Interviewer: What is the target?

Designer: It is a metallo-hydrolase with the MBL fold, from Lachnospiraceae, possibly just one domain of it.

Interviewer: Here is its sequence: MNLEIKQFTWDVVDSNSWLVVEDGHGLLVDAVDSQDLFDTIAVLKDLIVIVTHCHFDHIVGLNKIRELRSDVKAISTEKCSEYLGNVHRNMSAIATTFVSFYDGEVKRNVKIEPFTCEKADDTFDVIKEFEWYGHKVVLEAVYGHGDDGLLVILDNEYLFSGDTLLGIPTVTSFPRGSTKRFWAEDVPRLRKLSKSARTVYPGHGSPGEIADMLGKIIKGRV

And here is the starting binder, a 92-residue minibinder: DKERKELLIDAGRYRIEQLEYEIRKLAKSLSKEDKKTVEETMEFLRKQFDKLVKEYRKSGENSDEAFVRAARRIIRAFRVLEEEVKEKKEKQ

Predicted structure:
Amino acid sequence: MNLEIKQFTWDVVDSNSWLVVEDGHGLLVDAVDSQDLFDTIAVLKDLIVIVTHCHFDHIVGLNKIRELRSDVKAISTEKCSEYLGNVHRNMSAIATTFVSFYDGEVKRNVKIEPFTCEKADDTFDVIKEFEWYGHKVVLEAVYGHGDDGLLVILDNEYLFSGDTLLGIPTVTSFPRGSTKRFWAEDVPRLRKLSKSARTVYPGHGSPGEIADMLGKIIKGRV
Amino acid sequence: DKERKELLIDAGRYRIEQLEYEIRKLAKSLSKEDKKTVEETMEFLRKQFDKLVKEYRKSGENSDEAFVRAARRIIRAFRVLEEEVKEKKEKQ
Repeated sequence: MNLEIKQFTWDVVDSNSWLVVEDGHGLLVDAVDSQDLFDTIAVLKDLIVIVTHCHFDHIVGLNKIRELRSDVKAISTEKCSEYLGNVHRNMSAIATTFVSFYDGEVKRNVKIEPFTCEKADDTFDVIKEFEWYGHKVVLEAVYGHGDDGLLVILDNEYLFSGDTLLGIPTVTSFPRGSTKRFWAEDVPRLRKLSKSARTVYPGHGSPGEIADMLGKIIKGRV
Repeated sequence: DKERKELLIDAGRYRIEQLEYEIRKLAKSLSKEDKKTVEETMEFLRKQFDKLVKEYRKSGENSDEAFVRAARRIIRAFRVLEEEVKEKKEKQ
């Protein structure tokens, strides 16, 4: 087995896609708009896309990926799947405002038109487990950053966290986010995962250790 | 020092309130769903300003430039929202 994990970034707000490759088979976590990503996935034997949540910056490349590969299987939570086609829920309706806020002064001229994506091909409510070319994949729902989120746990070791666990404090104040559920539900789940999973591949920023990132969030609560 | 900080905070708040008023005026003709999204977005940006104010009030003497810079980012986001609302209104 020769597992590779590759980072691709949409440079507008530095959102990530993480591509796991095993023997030419692809498992992609989130769908950014990156030509390097599109070139890389074009030669894979097959492709599963897992959408961690519906926010525009994590799905901005999904329509292009489906155009490039008719065999793509997209997986998300049931709520995320419903939100993909809703410009208000995926936040693309006013994406330029959010890009302006997070981009700072350097990239203020970027304009994002509202967009929708097709529903996921497969969905789950709370937990989904499956085997992928000899690897164990567990998808678990989370609720703090948005009510539609998921975590991807690969081989009980690698965590693809979307925007639930980052190198910076988690934003829970967006519409459909919940600070209460983040602390009551997501943080305890992450604490349990920290006992076995080591490396976090976040929706923004560089990989890190779950204990370090989670520790910063817990310490900064007060 | 506290009087100076409060003057800067009030200037930022006043500018934000002006923008909120103009955005709501423009948004009157939008769909119910679009109006709700605009209001939710303004609430998010206002919360960022409130957080910035709390941090500024606690900060030391040399924090004015950082506050002004951060407040300008928030105000710019409101102005971009205003332009997006104008575009939506024109497309109806």

Where do they meet?

Designer: The binder's second and third helices cover a largely helical stretch of the target from H88 to V106, along with loop residues such as K111, E113, S173 and F174. All structures and outcomes here are computed predictions, with no experimental measurement behind them.

Interviewer: The first trial is L45V/K91H. What do those binder residues do?

Designer: L45 rests against target F101, and K91 forms a salt bridge with target E113. With both mutations, the modelled interface deteriorates, and no reliable pose emerges. Valine has less reach and histidine is mostly uncharged, so either could be responsible.

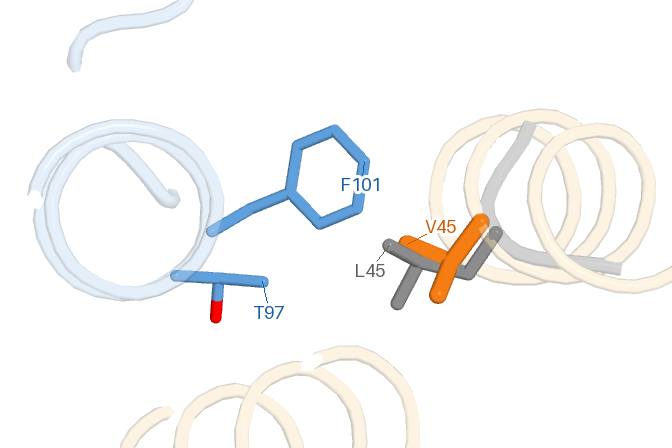
L45V is overlaid on the earlier pose near target T97 and F101, with the old side chain gray, the new one orange and target residues blue. In every panel, a dashed line is a polar contact in that particular model; the text follows the consensus of the predictions, so the two can differ.

Interviewer: What about Q48E/E55L?

Designer: Q48 lies against target F101, while E55 has no steady partner. This variant is expected to be a stronger binder and becomes the working design. E48 keeps the F101 contact and adds a hydrogen bond to target S173, while L55 stays off the target. A carboxylate accepting a bond from serine is a plausible cause, though the mutations aren't tested separately.

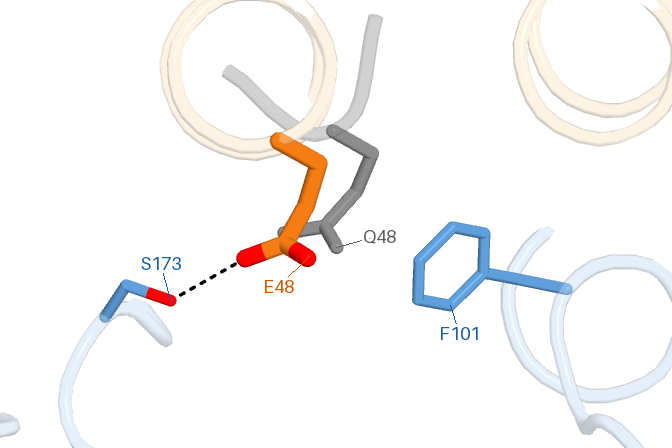
Q48E is shown with target F101 and S173.

Interviewer: And E33Y, on the second helix?

Designer: E33 sits against target H88. The modelled interface deteriorates sharply. The binder shifts, and the tyrosine finds no lasting contact, perhaps because its ring is too bulky for that spot.

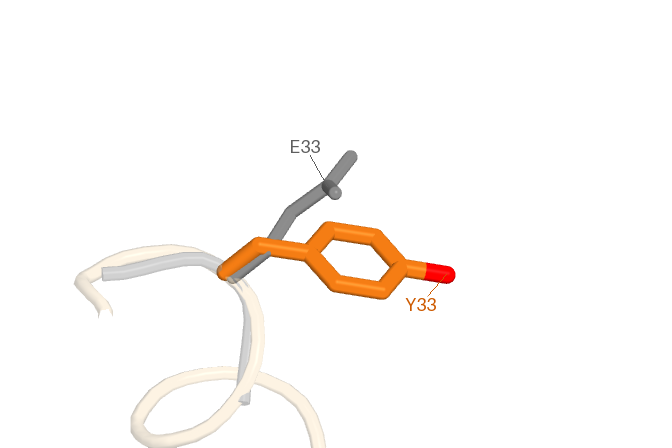
E33Y is shown with the old binder overlaid on the new pose.

Interviewer: How does L45F/E90A fare?

Designer: L45 still meets target F101, and E90 makes no regular contact. The modelled interface improves greatly, and both mutations are carried forward. F45 reaches target T97 and F98 as well as F101, while A90 touches nothing consistently. The larger ring probably fills this aromatic patch more completely, although A90 may contribute too.

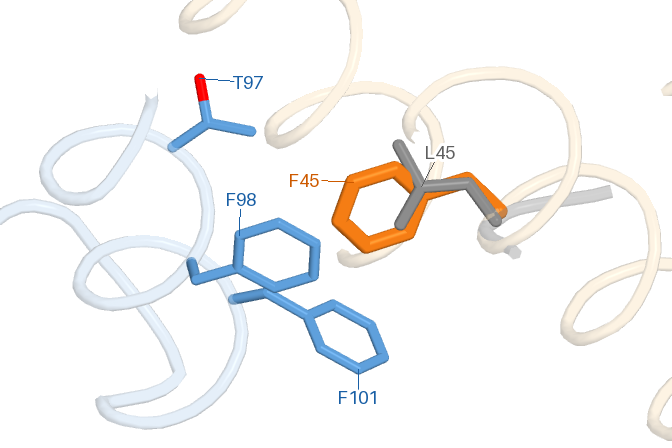
L45F is shown with target T97, F98 and F101.

Interviewer: What happens with K86L?

Designer: K86, on the third helix, has no stable contact with the target. The variant is expected to be a much weaker binder, and its placement becomes uncertain. The contacts don't explain why.

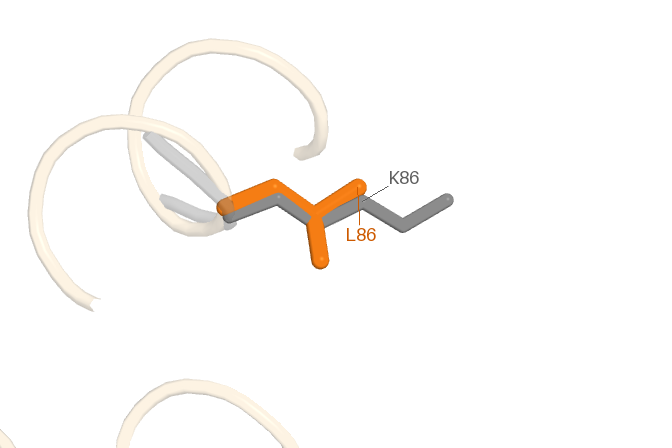
K86L is overlaid on the earlier pose, with no target residue close enough to draw.

Interviewer: Take V80S next.

Designer: V80 nestles against target T96, T97 and S100. Here the modelled interface deteriorates severely. Serine holds none of those contacts, the pose moves, and binder L81 stops pressing against target T97. Valine's methyl groups likely supply a snug fit that a small polar side chain cannot.

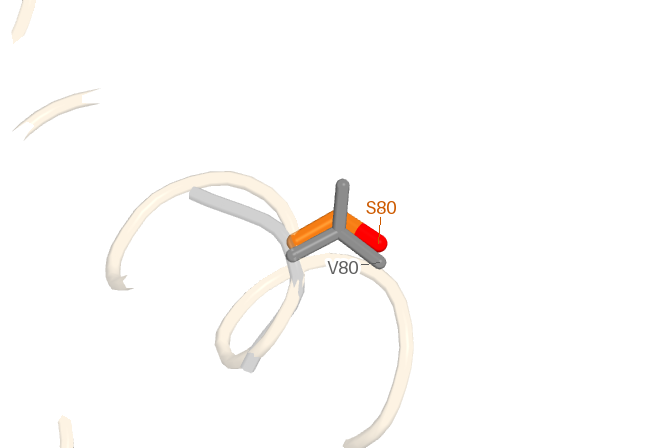
V80S is shown with the old binder overlaid on the new pose.

Interviewer: What about two acids becoming amides, D34N/E84N?

Designer: D34 only grazes target H88. E84 lies against target I94 and T96, and hydrogen-bonds to the backbone of T96 and T97 and to T97's side chain. A much weaker binder is expected. It adopts a different pose, where neither asparagine has a steady partner. Losing E84's bonds seems the likelier cause.

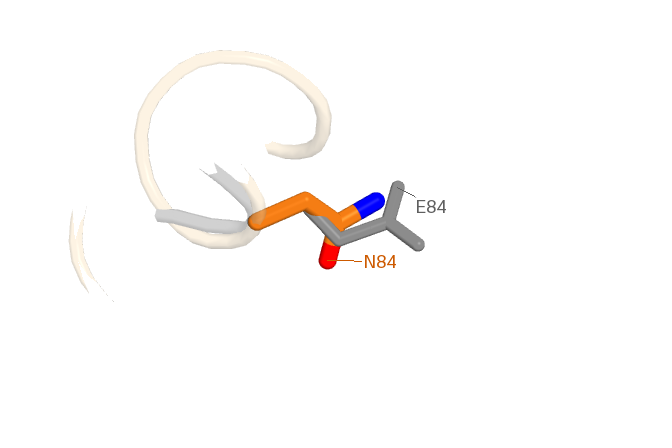
E84N is shown with the old binder overlaid on the new pose.

Interviewer: And I74T/E84D?

Designer: I74 brushes target F101, and E84 has the network just described. The modelled interface deteriorates markedly. T74 still brushes F101, but D84 retains only a hydrogen bond to target T97, and binder L81 loses its backbone bond to that residue. Aspartate keeps the charge but is one carbon shorter, which suggests that reach matters, though T74 could share the blame.

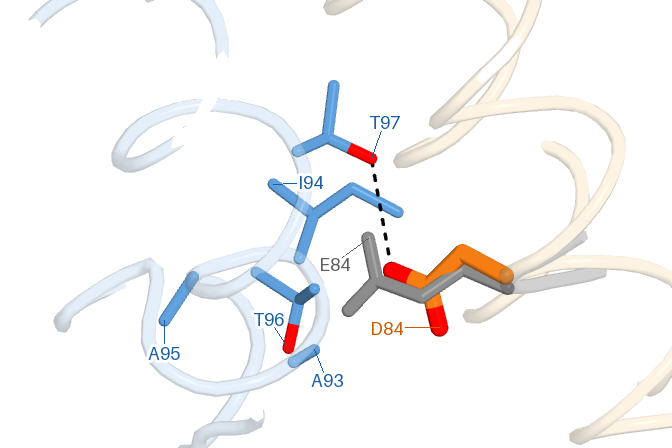
E84D is shown with target A93, I94, A95, T96 and T97.

Interviewer: What does I74V/R76Y do?

Designer: Both old residues make only light contact, I74 with target F101 and R76 with target S100 and V106. The pair is expected to give a weaker binder. V74 remains marginal, while Y76 settles against target S100 and R108 and hydrogen-bonds to R108. Those gains don't account for the result, and extra contacts are no guarantee of improvement.

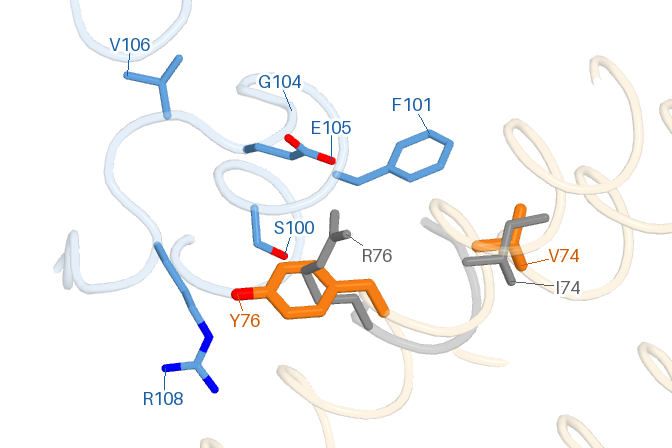
R76Y and I74V are shown with target S100, F101, G104, E105, V106 and R108.

Interviewer: Then comes E33N/D34Y.

Designer: E33 leans on target H88, which D34 just skims. The modelled interface holds about level, so the working design stays. N33 keeps the H88 contact and Y34 lies against target H88 and I94, but binder K88 loses its hydrogen bond to the backbone of target A93. Gain and loss may cancel, and position 33 apparently needn't be charged.

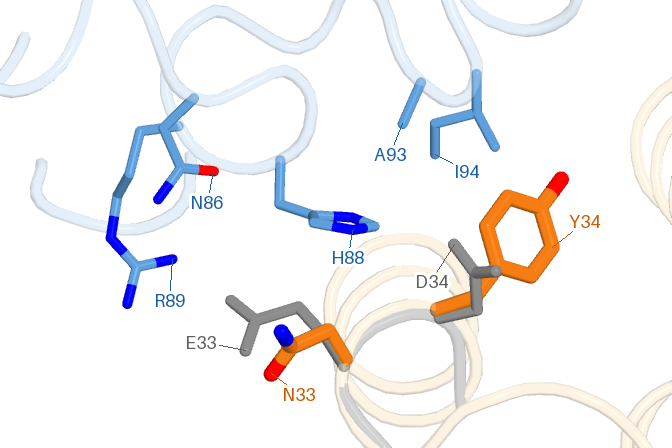
D34Y and E33N are shown with target N86, H88, R89, A93 and I94.

Interviewer: How about A77G/E84Y?

Designer: A77 touches target F101, and E84 bonds to target T96 and T97. This is expected to be a far weaker binder, with no dependable pose. Glycine removes a methyl group and tends to loosen helices, and tyrosine cannot mimic a carboxylate, so both are suspects.

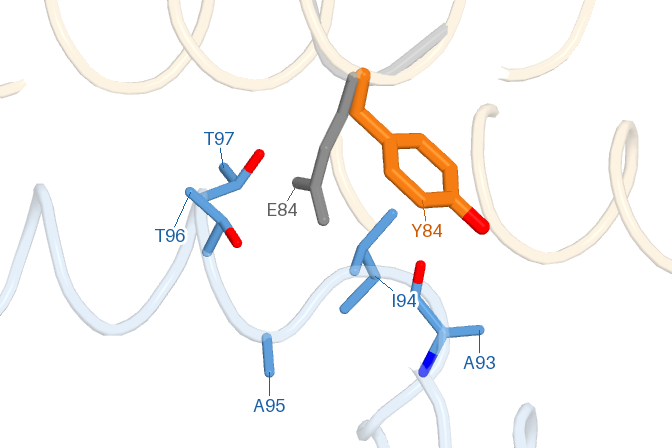
E84Y is overlaid on the earlier pose near target A93, I94, A95, T96 and T97.

Interviewer: What about Y14K, on the first helix?

Designer: Y14 has no steady contact with the target. The modelled interface improves, and the mutation joins the working design. K14 has no such contact either. Any effect is presumably indirect, since the contacts offer no explanation.

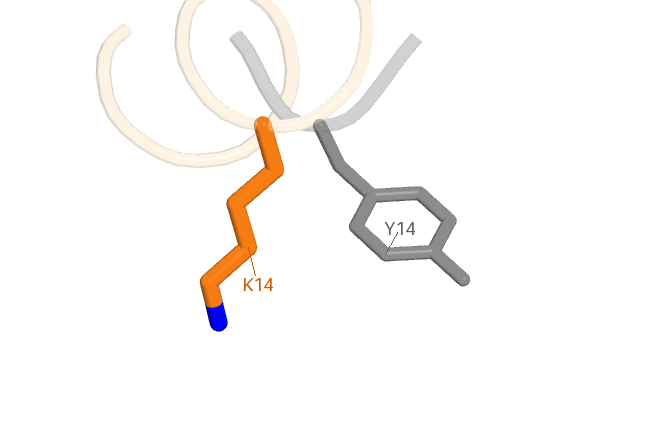
Y14K is shown, with no target residue close enough to draw.

Interviewer: And E87W?

Designer: E87 forms a salt bridge with target K111. The variant is expected to bind about as well as the working design, and isn't kept. W87 lies against target K111 and E113, and binder F44 picks up a contact with target F101. That packing may make up for the lost charge pair.

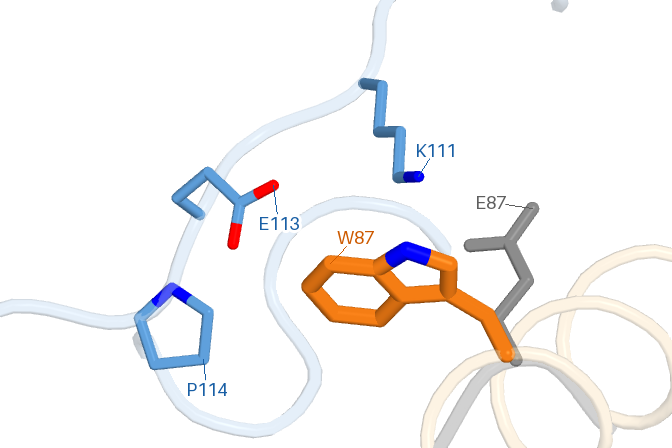
E87W is shown with target K111, E113 and P114.

Interviewer: What comes of K58R?

Designer: K58 doesn't regularly touch the target. The modelled interface is essentially unchanged, so lysine stays. Arginine keeps the charge and also finds no partner, which probably explains the indifference.

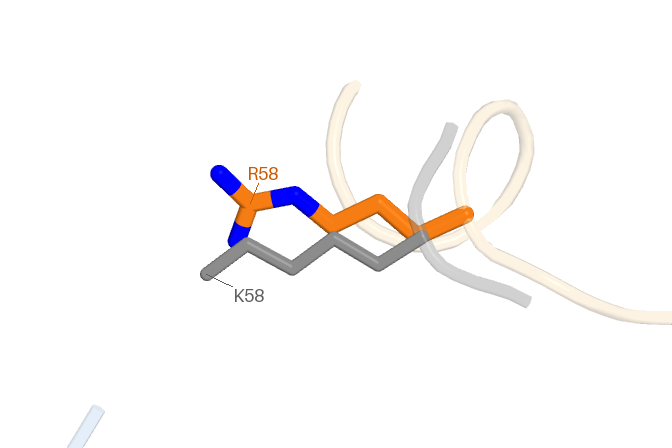
K58R is shown, with no target residue close enough to draw.

Interviewer: What about E84K by itself?

Designer: E84 currently rests on target I94 and T96 and bonds to T97's backbone and side chain. With lysine, the modelled interface deteriorates steeply. K84 merely grazes target A93. Binder L81, K88 and K91 also lose their links to target T97, A93 and E113, respectively. Lysine cannot accept those hydrogen bonds, and this lone mutation suggests that glutamate anchors this part of the helix.

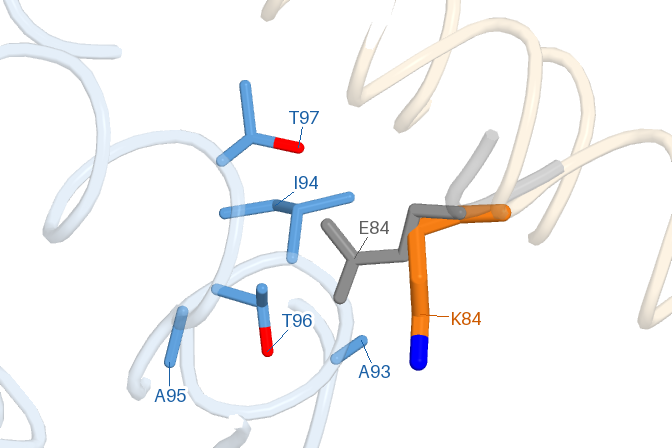
E84K is shown with target A93, I94, A95, T96 and T97.

Interviewer: And L81K/E87M?

Designer: L81 makes a backbone hydrogen bond to target T97, and E87 pairs with target K111. The result is expected to be a much weaker binder, and it cannot be placed with confidence. Since position 87 tolerates tryptophan, I suspect the charge introduced near target I94 and T97, but neither mutation is isolated.

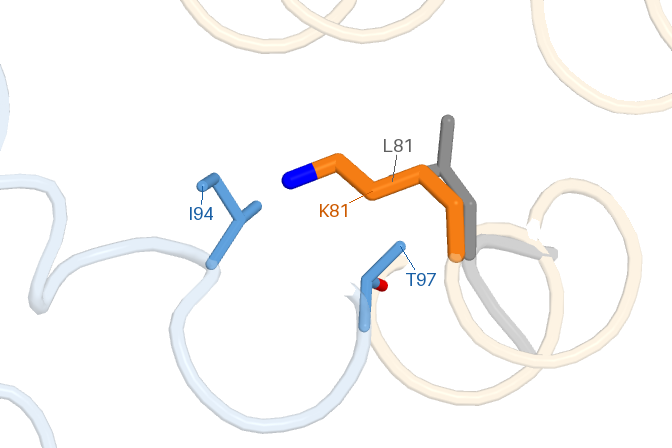
L81K is overlaid on the earlier pose near target I94 and T97.

Interviewer: Which design comes out best?

Designer: The one carrying Y14K/L45F/Q48E/E55L/E90A. It is expected to be a much stronger binder than the start, and its interface is predicted with confidence. In this model, binder K51 rather than E48 bonds to target S173, so the E48 bond may not be essential.

Its sequence is: DKERKELLIDAGRKRIEQLEYEIRKLAKSLSKEDKKTVEETMEFFRKEFDKLVKLYRKSGENSDEAFVRAARRIIRAFRVLEEEVKEKKAKQ

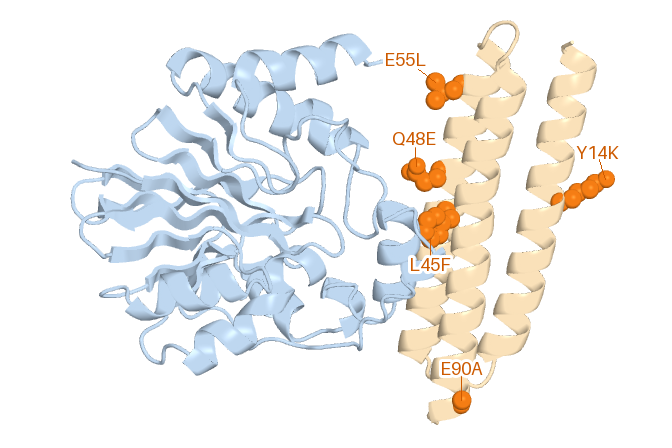
The final complex shows the target in pale blue, the binder in pale orange and the side chains that differ from the start as orange spheres.

Interviewer: So what does this target want from a binder?

Designer: The predictions favor aromatic side chains at binder positions 44 and 45, covering the target's F98, F101 and F174 patch, with alanine at 77 beside F101. They favor valine at 80 against target T96, T97 and S100, leucine at 81, and glutamate at 84, with the length and chemistry to bond to T97. Around that core, binder T37 and R73 bond to target H88 and the F101 backbone, and lysines at 88 and 91 meet target A93 and E113. Position 87 accepts glutamate or tryptophan.

They argue against replacing E84, putting serine at 80 or tyrosine at 33 and, less certainly, shrinking 45 or putting a charge at 81. Positions off the interface need care too: the predictions favor lysine over tyrosine at 14, and over leucine at 86.